Engineer: The target is an Lsm14-like N-terminal domain-containing protein from Rotaria, possibly just one domain of it.

Its sequence: MSFENFVNWTVSIDCGSTIGNYQGQIKSVDGINQRLTLKNAFHNGILIDQDGSNNVTIKAKDIIDLNLLSQPGSLFQLPKTIHKKIIS

My starting nanobody: QVQLQESGGGLVQAGGSLRLSCAASGTDFSFLAMGWYRQAPGKEREFVAAINFRGRTLYADSVKGRFTISRDNAKNTVYLQMNSLKPEDTAVYYCAVGLSLTRNSGAYGYWGQGTQVTVSS

Where is the site?

Analyst: The nanobody is modelled against the target's Phe3, helical Asn5 and Phe6, and strand residues including Trp9, Gln34 and Leu66. Numbering is sequential along each chain. Every structure and outcome here is computed, with nothing measured in a lab.

Engineer: Call the best design so far the parent sequence. How does R56H/Y110I fare against it?

Analyst: It is predicted to fare worse. The binder's Arg56 forms a salt bridge with target Asp65, while its Tyr110 lies against target Phe3, Asn5 and Phe6 and hydrogen-bonds to the backbone of Glu4 and Asn5. The mutant has no reliable placement, but histidine is mostly neutral and isoleucine lacks a ring and hydroxyl, so either could hurt.

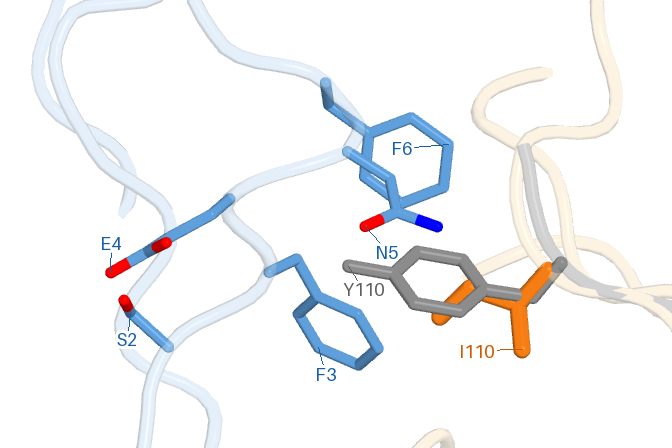
Y110I near target Phe3, Asn5 and Phe6, with the old side chain gray, the new one orange and target residues blue. Only one of the repeated predictions is pictured each time, with dashes for its possible hydrogen bonds; the text counts only contacts that most of the models share.

Engineer: Does L32R/S100Y favour or disfavour binding?

Analyst: It strongly disfavours predicted binding. Binder Leu32 rests on target Phe3, and binder Ser100 on target Asn67. The new contacts are uncertain; a charge beside an aromatic patch, or a large ring replacing serine, may fit poorly.

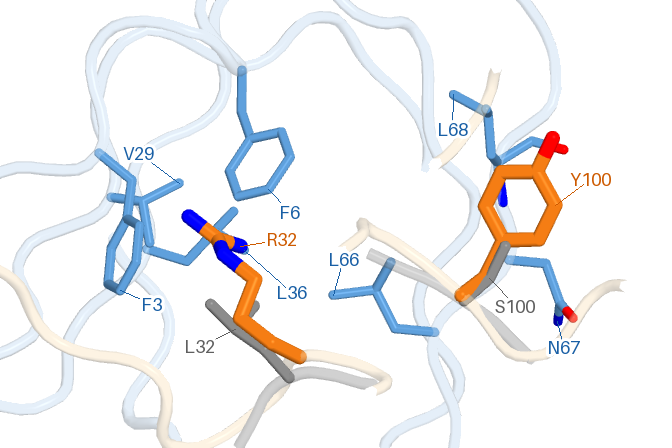
L32R/S100Y overlaid on the parent pose, near target Phe3, Phe6 and Asn67.

Engineer: Would ordering R56K/Y110K give me a better binder?

Analyst: No, a worse one is expected, with no dependable binding arrangement. Lysine preserves the charge facing target Asp65 but cannot reproduce binder Tyr110's aromatic packing. That suggests the tyrosine matters, though position 56 changes alongside it again.

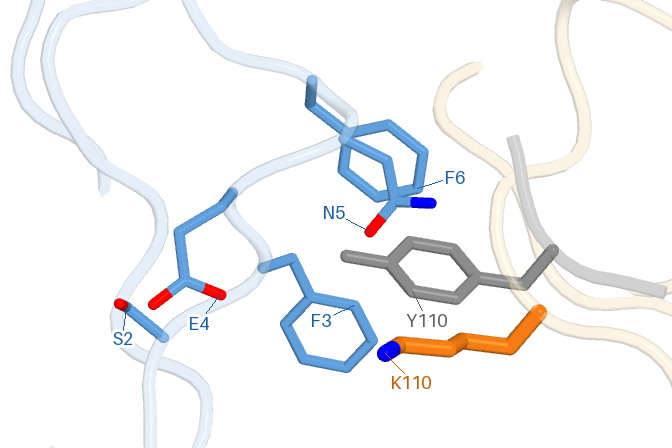
Y110K beside target Phe3, Glu4, Asn5 and Phe6.

Engineer: Is R54F/Y108W favourable or unfavourable for binding?

Analyst: Very unfavourable, as modelled. Binder Arg54 hydrogen-bonds to target Ile63's backbone and contacts Ile64, while binder Tyr108 only grazes target Trp9. Phenylalanine's side chain cannot donate that bond and tryptophan needs more room, but without a settled pose these remain inferences.

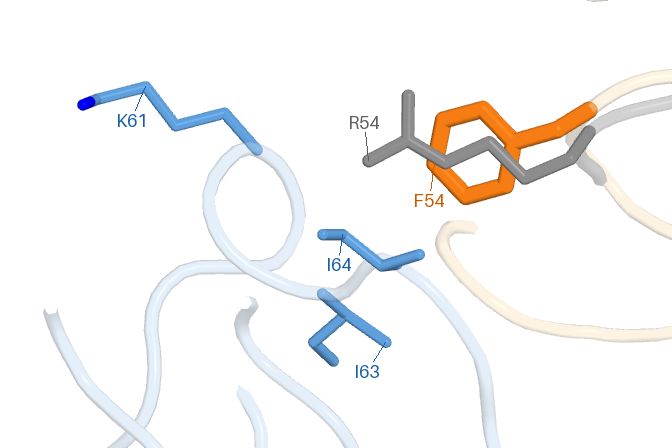
R54F overlaid on the parent pose, near target Lys61, Ile63 and Ile64.

Engineer: Is F31M/A107D a stronger binder than the parent sequence?

Analyst: Yes, it is predicted to be stronger, and becomes the parent sequence. In CDR1, Met31 keeps phenylalanine's contacts with target Val29, Gln34 and Ala60, trading Gly31 for Leu36. In CDR3, Asp107 packs against target Leu68 and hydrogen-bonds to Gln71, both of which alanine hardly reaches. Binder Leu32 also gains target Phe6. A flexible hydrophobic chain, a new polar bond, or both could be responsible.

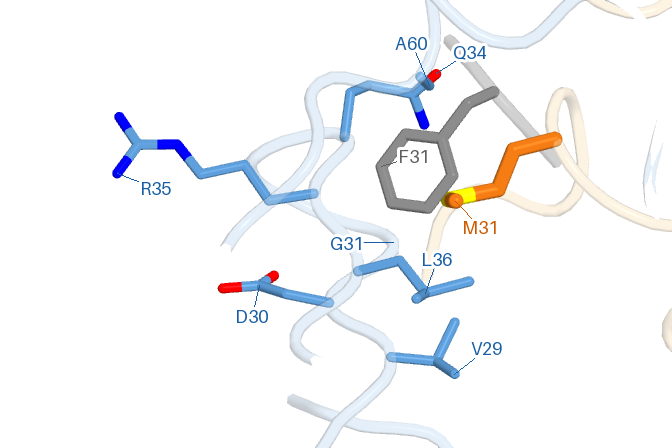
F31M among target Val29, Gln34, Leu36 and Ala60.

Engineer: Suppose I claim S30R/R54S/V97F/S105Y binds better. Do you agree?

Analyst: I disagree; computed binding is far worse, and the pose is unresolved. Binder Ser30 and Arg54 hydrogen-bond to target Gln34 and the Ile63 backbone respectively, and changing their lengths may break both bonds. The new rings replace binder Val97, which skims target Phe6, and binder Ser105, which has no stable partner.

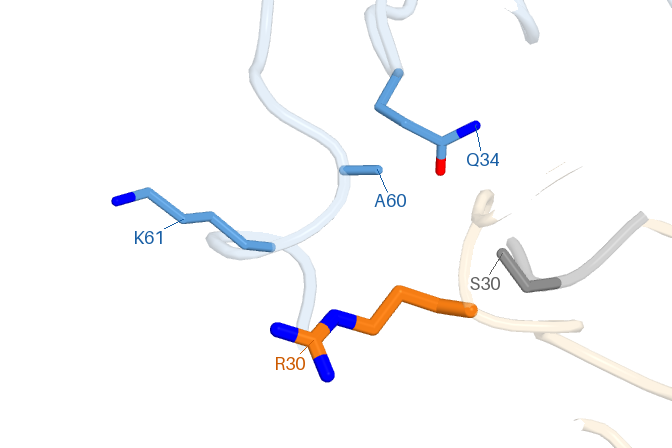
S30R near target Gln34, Ala60 and Lys61.

Engineer: Briefly, how does Y108L/G109S fare?

Analyst: Far worse in the prediction. Binder Tyr108 brushes target Trp9, and binder Gly109 bonds through its backbone to target Asn5. The mutant cannot be placed reliably; adding a side chain at 109 may crowd that close approach, or losing the ring may reshape CDR3.

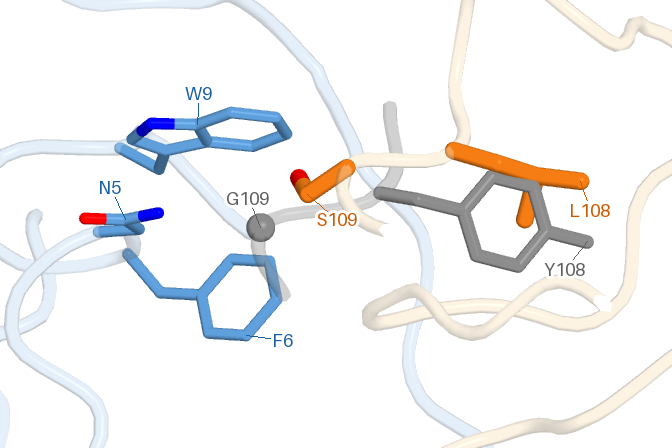
Y108L/G109S beside target Asn5, Phe6 and Trp9.

Engineer: Comment on whether T27D/R56I favours binding.

Analyst: It greatly favours predicted binding, and both mutations carry forward. Binder Thr27 packs against only target Phe3. Its replacement, Asp27, keeps that contact and hydrogen-bonds to target Ser2 and the backbone of Gly31 and Ile32, despite the like charge of nearby Asp30. Binder Ile56 gives up the salt bridge to target Asp65, while binder Arg54 gains packing and a backbone bond with target Ile64. The bridge thus looks dispensable, but either mutation could supply the gain.

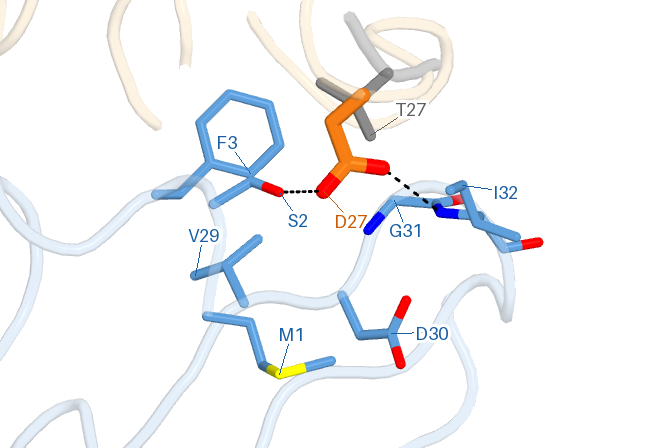
T27D near target Ser2, Phe3, Asp30, Gly31 and Ile32.

Engineer: Would I get a better binder by ordering D27T/F53S/I56R/D107G?

Analyst: No, a far worse one is predicted. Binder Thr27 loses aspartate's bonds and merely grazes target Ser2. Binder Ser53 loses the packing against target Ile63, and binder Gly107 the bond to target Gln71. The restored Arg56 finds no steady partner, and binder Arg54 loses its bond to target Ile64. These losses probably add up.

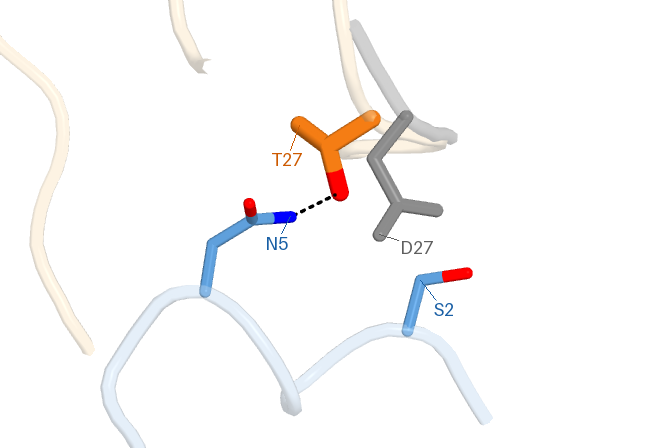
D27T near target Ser2 and Asn5, with the old binder laid onto the new pose.

Engineer: State whether G26R/V97I/Y108N/G109D is favourable.

Analyst: Highly unfavourable by computation, with no trustworthy pose. Binder Gly26 and Gly109 make backbone bonds to target Ser2 and Asn5 respectively, which larger, charged residues may disturb. Binder Val97 and Tyr108 touch the target only lightly, but their replacements could contribute.

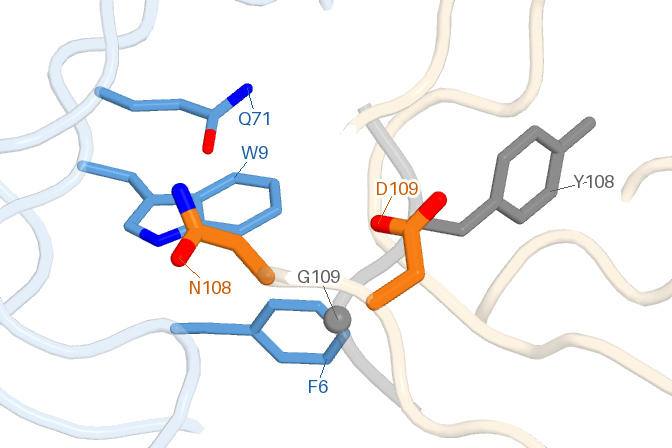
Y108N/G109D overlaid on the parent pose, near target Phe6, Trp9 and Gln71.

Engineer: Does L99D/S100L bind more strongly?

Analyst: No, it is modelled as much weaker. Binder Leu99 sits against target Phe6, Trp9 and Ile26, and binder Ser100 against target Leu66. The mutant's contacts are uncertain. Burying a carboxylate in that hydrophobic patch would probably be costly, though extra bulk at 100 may also matter.

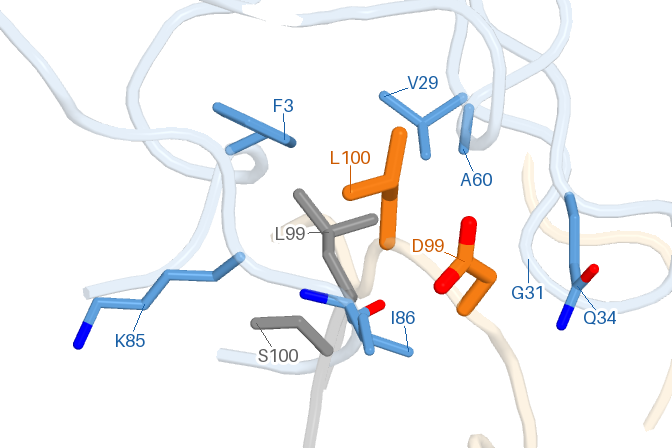
L99D/S100L with target Phe3, Val29, Gln34 and Ala60.

Engineer: Claim: D27T/M31F improves on the parent sequence. Agree or disagree?

Analyst: Disagree; predicted binding is far worse. Binder Thr27 keeps target Phe3 but exchanges aspartate's network for a bond to target Met1's backbone. Binder Phe31 reaches target Val29 and Gly31 but loses Leu36, and target Phe6 switches from binder Leu32 to Val97. Either reversion may loosen CDR1's fit.

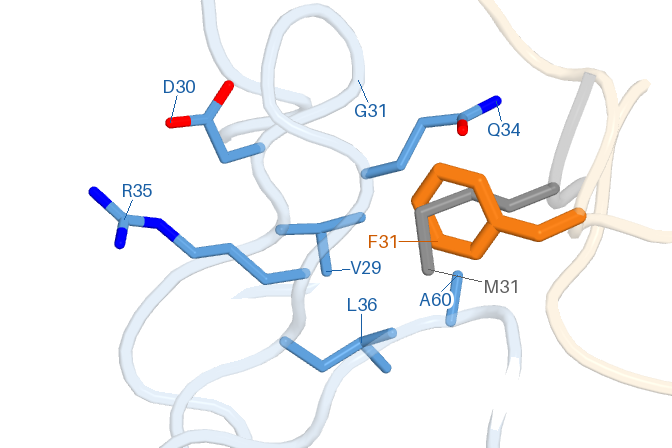
M31F among target Val29, Gly31, Gln34, Leu36 and Ala60.

Engineer: How does D27T/S100G compare with the parent sequence?

Analyst: It is expected to fare far worse, and no clear pose emerges. The binder loses the carboxylate facing target Ser2, Gly31 and Ile32, and the serine resting on target Leu66. Glycine might also make CDR3 too mobile.

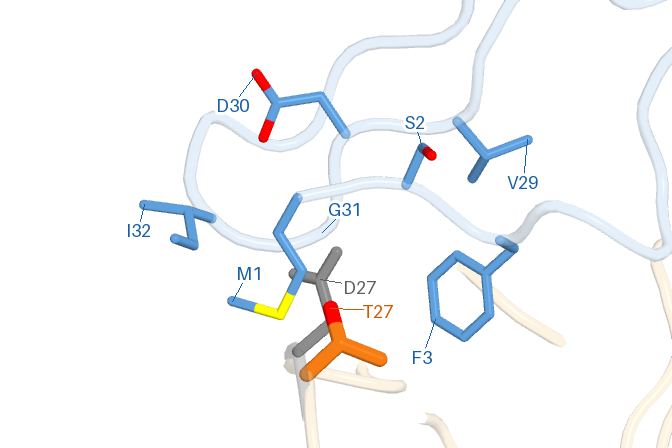
D27T near target Ser2, Phe3, Gly31 and Ile32.

Engineer: Does M31F/S100F/D107N/G109A favour binding or disfavour it?

Analyst: It heavily disfavours modelled binding. Binder Phe100 adds packing with target Leu68, and binder Ala109 with target Asn5, Phe6 and Trp9. However, binder Phe31 loses target Leu36, and binder Asn107 and Asp28 lack the earlier bonds to target Gln71 and Gln34 respectively. Extra packing need not mean a better fit.

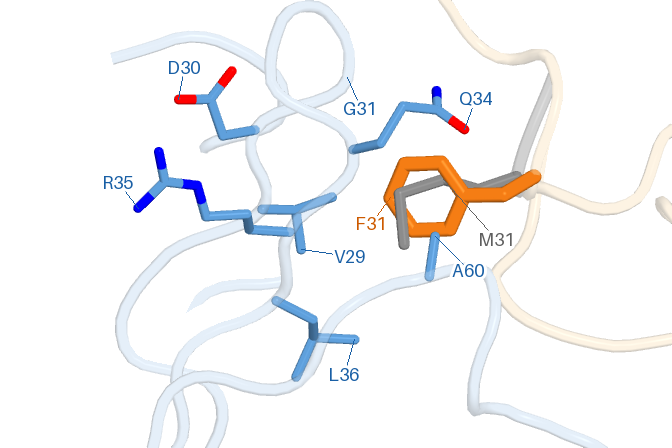
M31F beside target Val29, Gln34, Leu36 and Ala60.

Engineer: Would ordering D27T/D28N/M34V/D107E give me a better binder?

Analyst: Yes, a better one is predicted, and it becomes the parent sequence. Binder Thr27 trades aspartate's network for a bond to target Met1's backbone, keeping Phe3. Binder Asn28 loses the bond to target Gln34, and binder Glu107 keeps target Leu68 without bonding to Gln71. Binder position 34 has no steady contact before or after.

Elsewhere, the binder's Val2, Met31 and Val97 gain target Met1, Val29 and Phe6 respectively, while its Arg54 loses packing with target Ile64. The contacts do not fully explain the gain. Less negative charge near target Asp30, or a resettled CDR1, might help, and binder Asp27 is evidently unnecessary in this combination.

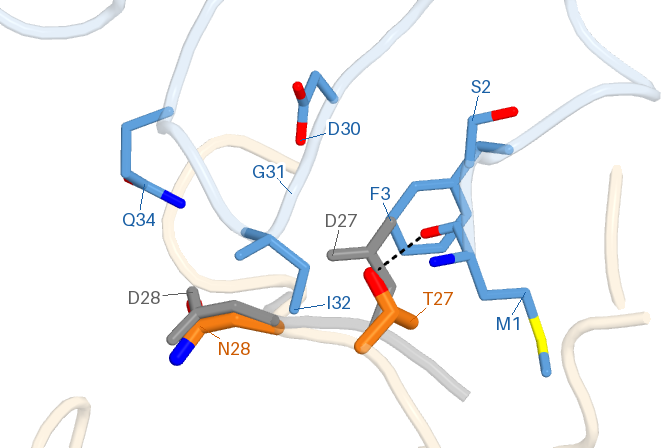
D27T/D28N near target Met1, Phe3, Asp30 and Gln34.

Engineer: Is T27V/G106S favourable or unfavourable?

Analyst: Strongly unfavourable in the prediction, leaving the placement uncertain. Binder Thr27 bonds to target Met1's backbone, and valine has a similar shape but no hydroxyl. Binder Gly106 bonds through its backbone to target Gln71, a geometry serine might disturb.

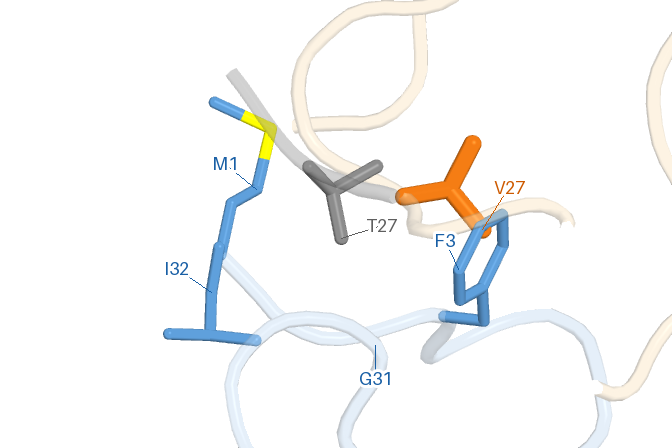
T27V overlaid on the parent pose, near target Met1 and Phe3.

Engineer: Is F53V/R54S/S100A/Y108L stronger than the parent sequence?

Analyst: No, it is computed to be much weaker, with no convincing pose. Binder Phe53 and Ser100 rest on target Ile63 and Leu66, while binder Arg54 and Tyr108 skim target Ile64 and Trp9. Every replacement is smaller, so several modest supports may vanish together.

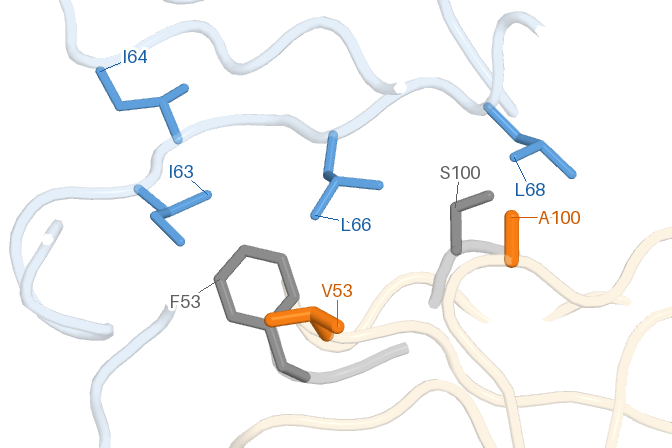
F53V/S100A overlaid on the parent pose, near target Ile63 and Leu66.

Engineer: Which design is best overall?

Analyst: The one carrying D28N/F31M/M34V/R56I/A107E relative to the start. Its predicted binding is far better than the starting nanobody's, and its interface is confidently modelled.

Its sequence: QVQLQESGGGLVQAGGSLRLSCAASGTNFSMLAVGWYRQAPGKEREFVAAINFRGITLYADSVKGRFTISRDNAKNTVYLQMNSLKPEDTAVYYCAVGLSLTRNSGEYGYWGQGTQVTVSS

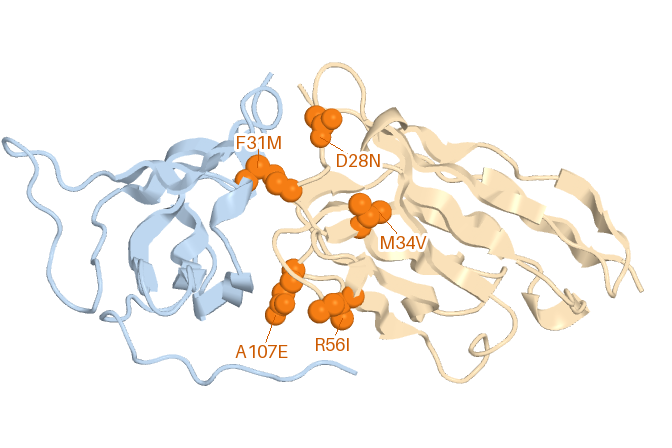
The final complex, with the target pale blue, the binder pale orange and side chains that differ from the start as orange spheres.

Engineer: What does this target want from a binder?

Analyst: The predictions favour hydrophobic cover for target Phe3, Phe6 and Trp9, supplied by binder Val2, Phe29, Leu32, Val97, Leu99 and Tyr110. Around that core, they favour a binder with flexible methionine at 31, an aromatic ring at 53, small serine at 100, and glycines at 106 and 109 for backbone bonds. Binder Ser30 bonds to target Gln34, and position 27 suits a hydrogen-bonding aspartate or threonine, apparently depending on the accompanying residues. The improved designs carry an acidic residue at 107 against target Leu68, and position 56 needs no salt bridge.

Every mutant combines mutations, so these preferences are inferred. With that caveat, the predictions argue against charge at binder positions 32, 99 or 110, replacing the contacting glycines, and losing the binder's Phe53, Arg54, Tyr108 or Tyr110.